Interviewer: We start with a nanobody against an effector-associated domain-containing protein from Moorena.

The target: MNTGNPPGYLLAQIESALCSAFPSEIKLEMMLEHQFNINLPQVASGDNLTEIVYKVVQDFNSSNSLEELINKALKENPNNSDLKAIAENFKITTSLINILLPLEKNLIK

The starting design: EVQLQASGGGLVQAGGSLRLSCAASGRNLKIHPFAWFRQAPGKEREFVTAINANGRPTSYTDSVKGRFTISRDNAKNTVYLEMNSLKPEDTAVYYCATRSKPSTDDLDDPSAYAYWGQGTQVTVSS

Co-folded model of the target and the binder:
Amino acid sequence: MNTGNPPGYLLAQIESALCSAFPSEIKLEMMLEHQFNINLPQVASGDNLTEIVYKVVQDFNSSNSLEELINKALKENPNNSDLKAIAENFKITTSLINILLPLEKNLIK
Amino acid sequence: EVQLQASGGGLVQAGGSLRLSCAASGRNLKIHPFAWFRQAPGKEREFVTAINANGRPTSYTDSVKGRFTISRDNAKNTVYLEMNSLKPEDTAVYYCATRSKPSTDDLDDPSAYAYWGQGTQVTVSS
């Protein structure tokens, strides 16, 4: 089962949490380099932090890697309350999707 | 769907050079590491080198250090292996590989790679 289709509100929460935890381009760049060996300028550019974060989240979503992004971001800034909240919400929401999707398939039969 | 196309192999005399290419398609892999492995006849597949998304090589297996260089061009979704001072023991099928996720752990472990090219033959004559 693919978790590459999280709800739009969840994507928005991830974006907001990343902007909160890494409030400058250099802070975001440091997390991506430390945790993923990713050079931010090579993967996302934009006029402001919000645009750059949006593109980073899209890259990780397309790779079905949002959970890794959240967990590693939290590892980099473990005291950020927005990251803590989305880490919990993402785990709960995706666990429910994994339980409910097979049940819906059985009911559709 | 990710597809990897390895090319650039061939027959070359010892001391010669080749440049291998690995063109990826199906999706953008700019946040993913890539690796080259090789398999000589009758031997197990062996790690050669890997490159992170930041364009920095990780390590090279000892037998190719100083002779092989990995690089990537994210705009072309392509990874390269420049091979210089080739030796007969470099004779092998060379495989490129990438991961489904942007993890940087265990880059030398072939079980960590979800996508593999079909390989390109490199033959070095004495």
């Amino acid at each position: 089962m693919n978790t590459g289709n999280p709800p739009g509100y969840l994507l928005a929460q991830i974006e907001s949490a990343l902007c909160s935890a890494f409030p400058s381009e250099i802070k975001l760049e440091m997390m991506l380099e430390h945790q993923f060996n990713i050079n931010l300028p090579q993967v996302a550019s934009g006029d402001n932090l919000t645009e750059i974060v949006y593109k980073v989240v899209q890259d990780f979503n397309s790779s079905n890697s949002l959970e890794e992004l959240i967990n590693k971001a939290l590892k980099e800034n473990p005291n950020n309350s927005d990251l803590k909240a989305i880490a919990e919400n993402f785990k709960i929401t995706t666990s429910l999707i994994n339980i409910l999707l097979p049940l819906e398939k059985n009911l559709i039969k | 769907e990710v597809q990897l196309q390895a090319s650039g192999g061939g027959l070359v005399q010892a001391g010669g050079s080749l440049r291998l290419s690995c063109a990826a398609s199906g999706r953008n892999l700019k946040i993913h590491p890539f690796a080259w492995f090789r398999q000589a006849p009758g031997k197990e597949r062996e790690f050669v080198t890997a490159i992170n998304a930041n364009g920095r090589p990780t390590s090279y297996t000892d037998s190719v250090k100083g002779r092989f260089t990995i690089s990537r061009d994210n705009a072309k979704n392509t990874v390269y292996l420049e091979m210089n001072s080739l030796k007969p023991e470099d004779t092998a099928v060379y495989y490129c590989a990438t991961r489904s996720k942007p993890s940087t752990d265990d880059l030398d472990d072939p079980s960590a790679y979800a996508y593999w090219g079909q390989g390109t033959q490199v033959t070095v004559s004495s």

With each chain numbered sequentially, rather than by an antibody scheme, how does the binder sit?

Designer: All three binding loops meet a mostly helical surface. In CDR1, I31 nestles among target I38, V43, D59 and F60, while K30 forms a salt bridge with that aspartate. In CDR2, N54 hydrogen-bonds to target E33 and N37. In CDR3, P102 rests against target F36, F60 and S65. These structures and all outcomes are computed, not measured.

Interviewer: Does A53S strengthen, weaken or preserve binding, by your best estimate?

Designer: Strengthens, by this estimate, so it carries forward. This CDR2 residue touches target I38 as either alanine or serine. Serine adds a hydroxyl with little bulk, but the contacts don't explain the gain.

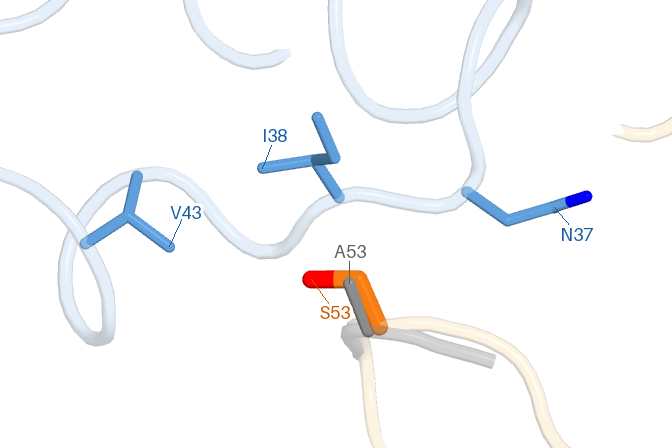
A53S, with the old side chain in gray, the new in orange, and target N37, I38 and V43 in blue. These views use one predicted model apiece and draw its polar contacts as dashes; only those that persist from model to model count as bonds in the text.

Interviewer: If K101P were built, would it beat the best design so far?

Designer: Probably not; it is predicted to fall far short. The CDR3 lysine pairs with target E68 and hydrogen-bonds to the backbone of target N64. Proline can do neither and meets target S65 instead, while binder P102 leaves target F36. In this loop, those losses seem to go uncompensated.

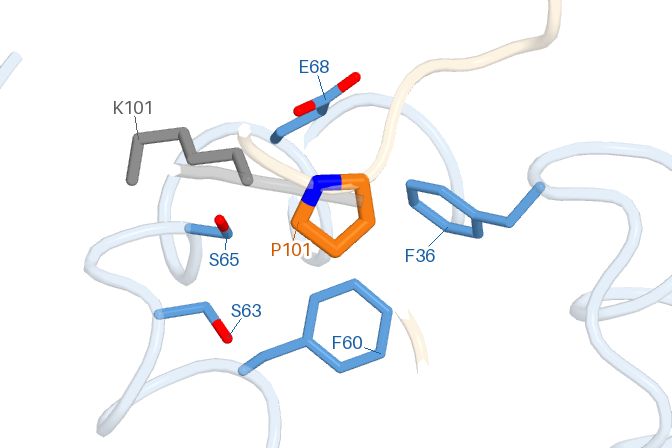
K101P near target S65 and E68, with the old binder laid onto the new pose.

Interviewer: Should I31M bind worse?

Designer: Yes, far worse in the prediction. Methionine reaches the same four target residues, but binder K30 loses its salt bridge, and CDR2 loses packing against target I38 and N39. The longer, unbranched side chain may disturb how its neighbours sit.

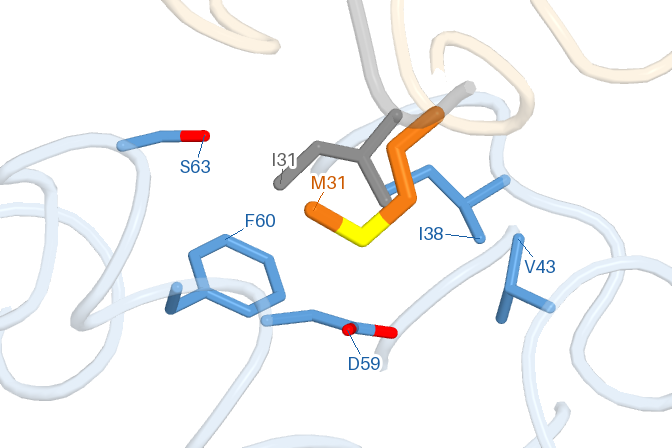
I31M among target I38, V43, D59 and F60.

Interviewer: What does S53I+S100G+P102V do to complex formation?

Designer: It is predicted to be strongly disfavoured, with no reliable pose to inspect. The step adds bulk beside target I38, removes a side chain grazing target S63 and S65, and replaces the proline against target F36 and F60. Crowding or a floppier CDR3 could be responsible.

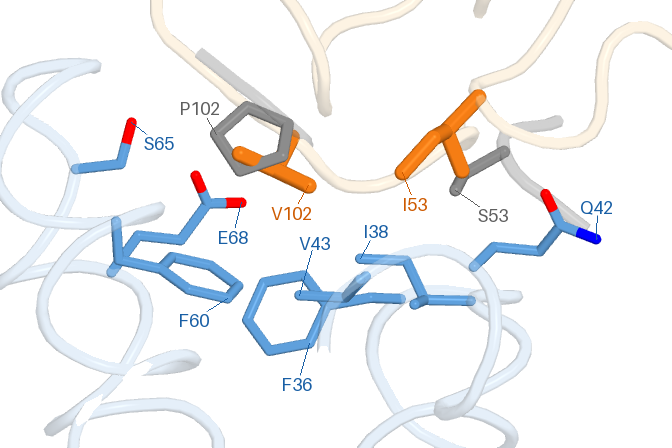
P102V and S53I with target F36, I38 and F60.

Interviewer: Is K101R a stronger or weaker binder?

Designer: Weaker, as modelled. Arginine keeps the charge, yet only brushes target S65 and E68, losing lysine's salt bridge and hydrogen bond. Binder T104 gains a hydrogen bond to target N37, apparently too little compensation. Matching charge does not ensure matching geometry.

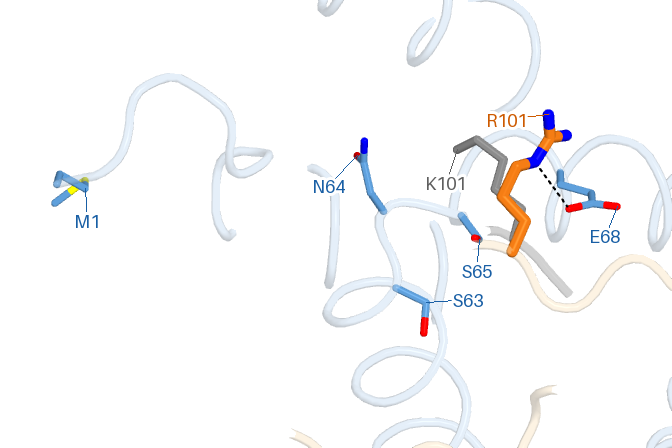
K101R beside target N64, S65 and E68.

Interviewer: What is the net effect of R27K+H32S+S53H?

Designer: A large predicted loss in binding. It shortens the CDR1 residue that hydrogen-bonds to target S63, alters a light contact with target S62, and brings a ring beside target I38. The resulting placement is too uncertain to blame any one mutation.

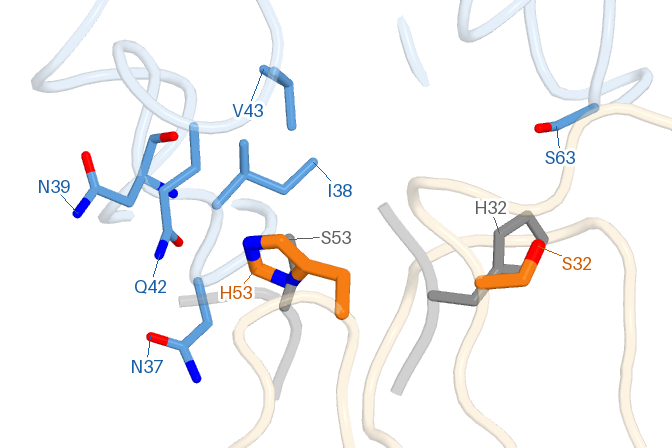
S53H and H32S with target I38 and S63.

Interviewer: What is your estimate for N52S+S53L+D105E?

Designer: It greatly weakens binding, by this estimate. Beforehand, binder N52 and S53 lie against target N37 and I38, and binder D105 skims target K72. Afterwards, no dependable pose emerges. Position 53 again grows, which suggests limited room, though no step enlarges that serine alone.

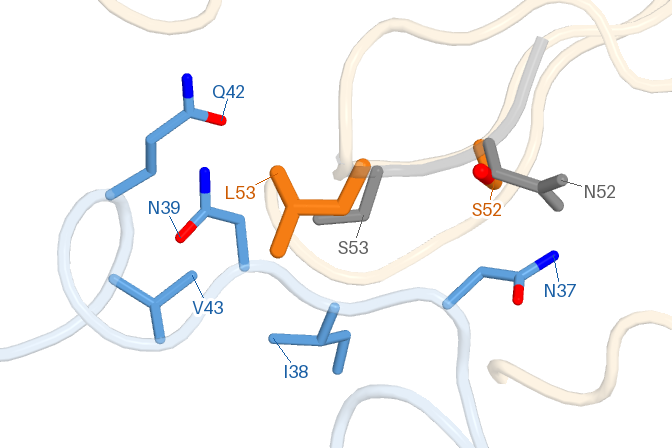
S53L and N52S near target N37 and I38.

Interviewer: Would I31L+P102F+T104I beat the best design so far?

Designer: Probably not; it is expected to trail badly. All three original residues touch the target's hydrophobic patch around F36, I38 and F60. The replacements are hydrophobic, so shape may be the problem, but their contacts cannot be assigned with confidence.

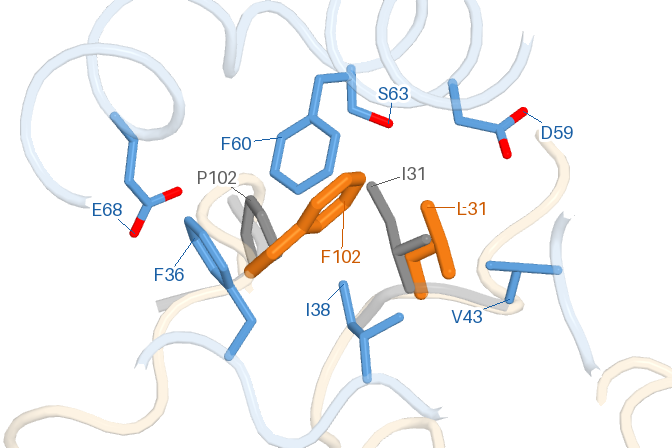
P102F and I31L with target F36, I38, V43 and F60.

Interviewer: Should we expect worse binding from N52Y+R56K+D109E?

Designer: No, it is predicted to bind better, and all three are kept. Tyrosine, like asparagine before it, lies against target N37, perhaps offering a broader surface. Nearby, binder K56 just reaches target E33, where arginine had no steady contact. Position 109 in CDR3 has none either way. The credit cannot be divided.

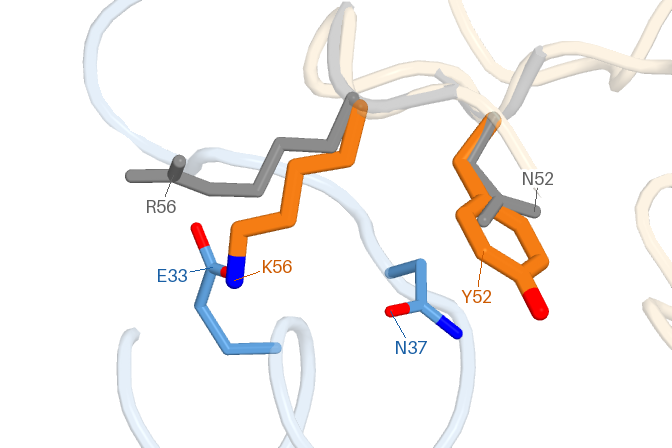
N52Y and R56K beside target E33 and N37.

Interviewer: Predict the effect of R27K+K101P+S103L on complex formation.

Designer: It is predicted to be favoured, making this the best design so far. Binder K27 turns a glancing contact into a hydrogen bond to the backbone of target S62. Binder P101 gives up the salt bridge and meets target F36 and F60. Position 103, previously without a steady partner, now lays leucine against target E68 and K72, with a backbone hydrogen bond to the latter. Proline alone did badly, so its context apparently matters; leucine may supply a replacement anchor.

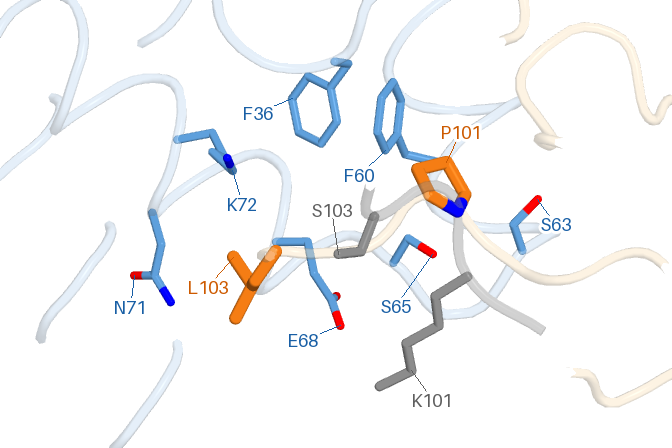
K101P and S103L with target F36, F60, E68 and K72.

Interviewer: Is R99K stronger or weaker?

Designer: Stronger in the prediction, and it stays. Neither side chain steadily touches the target, so the effect may come through CDR3's shape. Binder P101 leaves target F36 and F60, while binder T104 settles against that F36. Binder L103 gains target S65 and trades packing on target E68 for a backbone hydrogen bond.

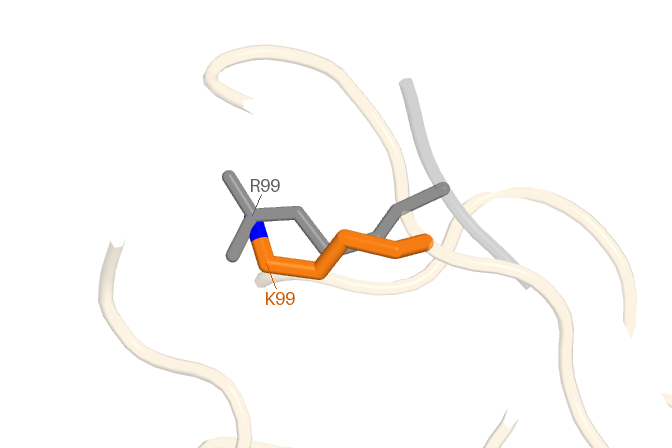
R99K, with no target residue close enough to draw.

Interviewer: What net change comes from Y52W+L103I+T104D?

Designer: A large loss in computed binding. Tryptophan keeps the contact with target N37, but isoleucine only grazes the surface and lacks leucine's backbone bond to target E68. Binder T104 also hydrogen-bonds to that glutamate, whereas aspartate puts a like charge beside it. Repulsion may contribute, despite a new salt bridge to target K72.

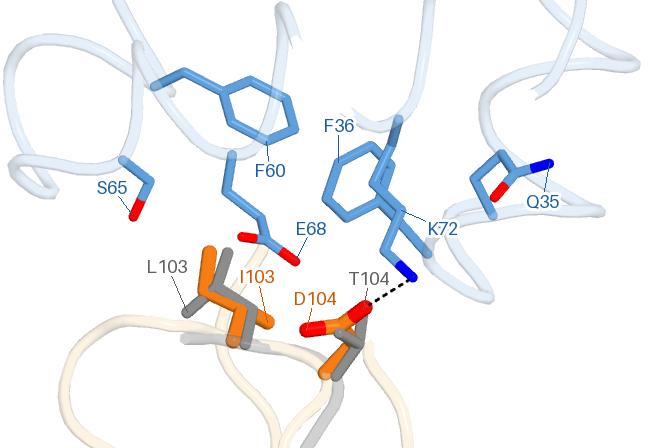
T104D and L103I near target F36, S65, E68 and K72.

Interviewer: Does N54Y+K56A+P102Y strengthen, weaken or preserve binding?

Designer: Weakens it sharply, by this estimate, leaving the pose unresolved. Binder K56 and P102 make only light contacts by now, whereas N54 bonds to target E33 and the backbone of target N37 while fitting against I38 and N39. Replacing that compact amide with a ring is a plausible cause, though not an isolated one.

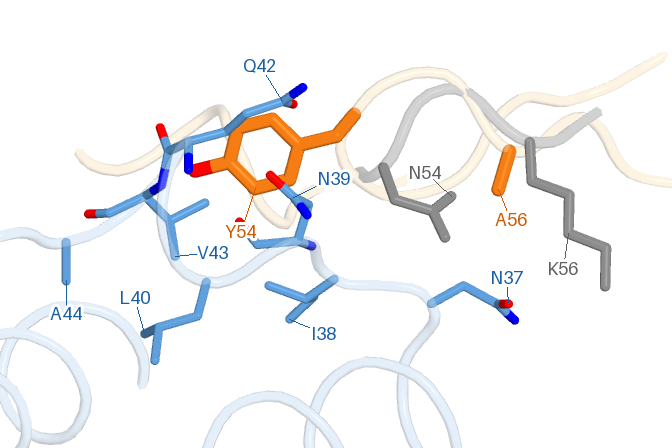
N54Y and K56A laid onto the earlier design's pose, near target N37, I38 and N39.

Interviewer: If built, would I31F come out ahead?

Designer: Probably not; predicted binding falls steeply. Isoleucine fits among target I38, V43, D59, F60 and S63, while phenylalanine yields no trustworthy arrangement. Together with methionine, this suggests a site selective for size and shape.

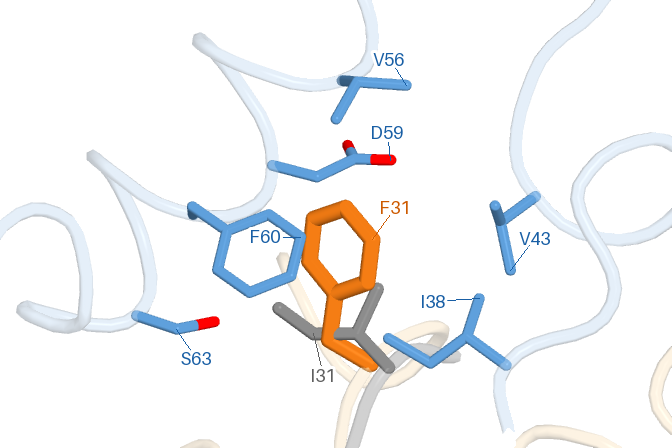
I31F laid onto the earlier design's pose, among target I38, V43, D59 and F60.

Interviewer: Should Y52R+S53A+K56R bind worse than the best design so far?

Designer: Yes, worse as modelled. Binder R52 adds a hydrogen bond to target N37, alanine still touches target I38, and position 56 remains peripheral. Binder K30 regains a salt bridge to target D59, but binder N28 and N74 lose hydrogen bonds to target D59 and Q42, and binder L103 leaves target S65. Those losses may outweigh the gains.

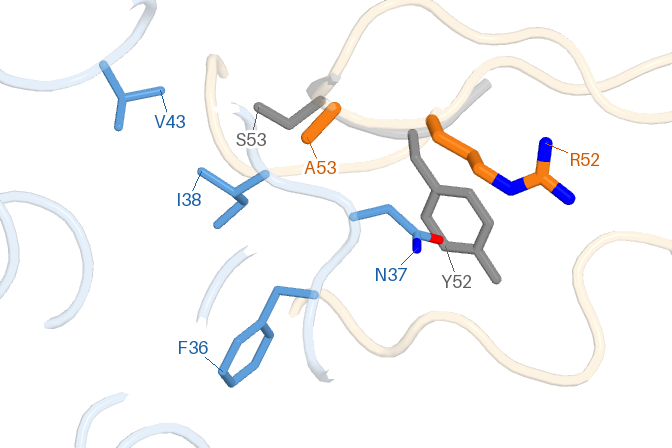
S53A and Y52R beside target N37 and I38.

Interviewer: How does P101L affect complex formation?

Designer: It is predicted to be heavily disfavoured. Proline now rests against target N64; leucine instead meets target S65 and E68, and binder L103 loses its hold on both. The new leucine may compete with its neighbour, or this version of the loop may need proline's rigidity.

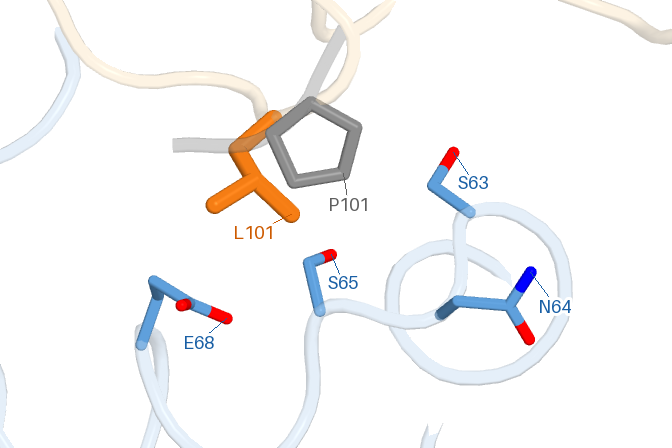
P101L near target N64, S65 and E68.

Interviewer: Is Y52L+S53Y+N54F stronger or weaker?

Designer: Much weaker by prediction, with no credible docking. The original trio lies along target N37, I38 and N39. Enlarging position 53 and removing the amide at 54 could spoil both fit and hydrogen bonding.

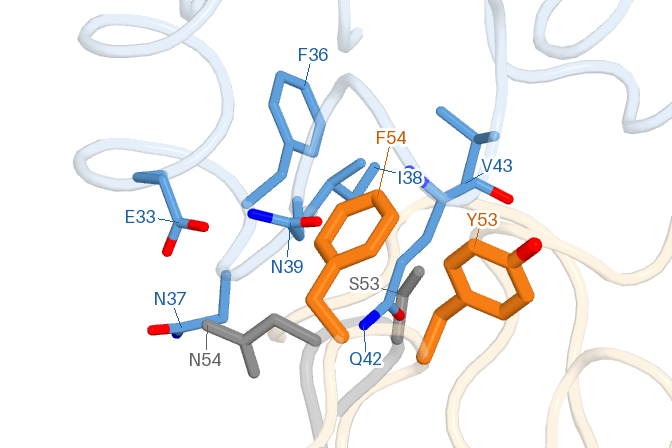
N54F and S53Y laid onto the earlier design's pose, near target E33, N37, I38 and N39.

Interviewer: Which design is best overall?

Designer: The one carrying R27K+N52Y+A53S+R56K+R99K+K101P+S103L+D109E. It is predicted to bind far better than the start, with a confidently modelled interface.

Its sequence: EVQLQASGGGLVQAGGSLRLSCAASGKNLKIHPFAWFRQAPGKEREFVTAIYSNGKPTSYTDSVKGRFTISRDNAKNTVYLEMNSLKPEDTAVYYCATKSPPLTDDLDEPSAYAYWGQGTQVTVSS

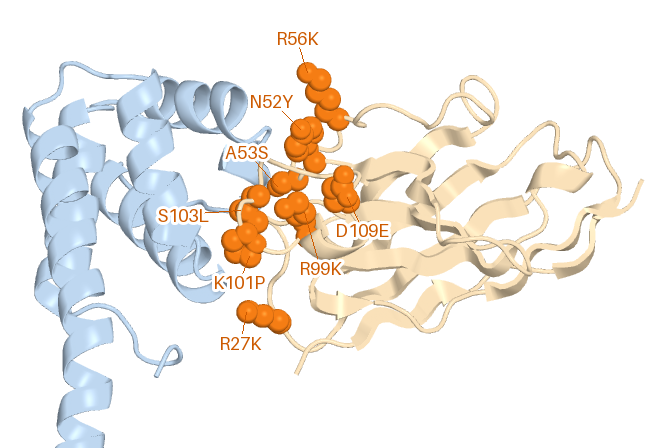
The final complex, with the target pale blue, the binder pale orange and side chains that differ from the start as orange spheres.

Interviewer: What does this target want from a binder?

Designer: In CDR1, the predictions favour isoleucine at 31 against target I38, V43 and F60. Around it, binder K27, N28 and H32 hydrogen-bond to target S62, D59 and S63. In CDR2, they favour a small serine at 53 and asparagine at 54, with tyrosine at 52 suiting target N37. Framework N74 adds a bond to target Q42.

In CDR3, they favour lysine at 99, proline at 101 in company with leucine at 103, and a neutral threonine at 104 bonding to target E68. They argue against methionine or phenylalanine at 31 and leucine at 101. Less certainly, since those mutations come in groups, they discourage bulk at 53, aromatic rings at 54 and negative charge at 104.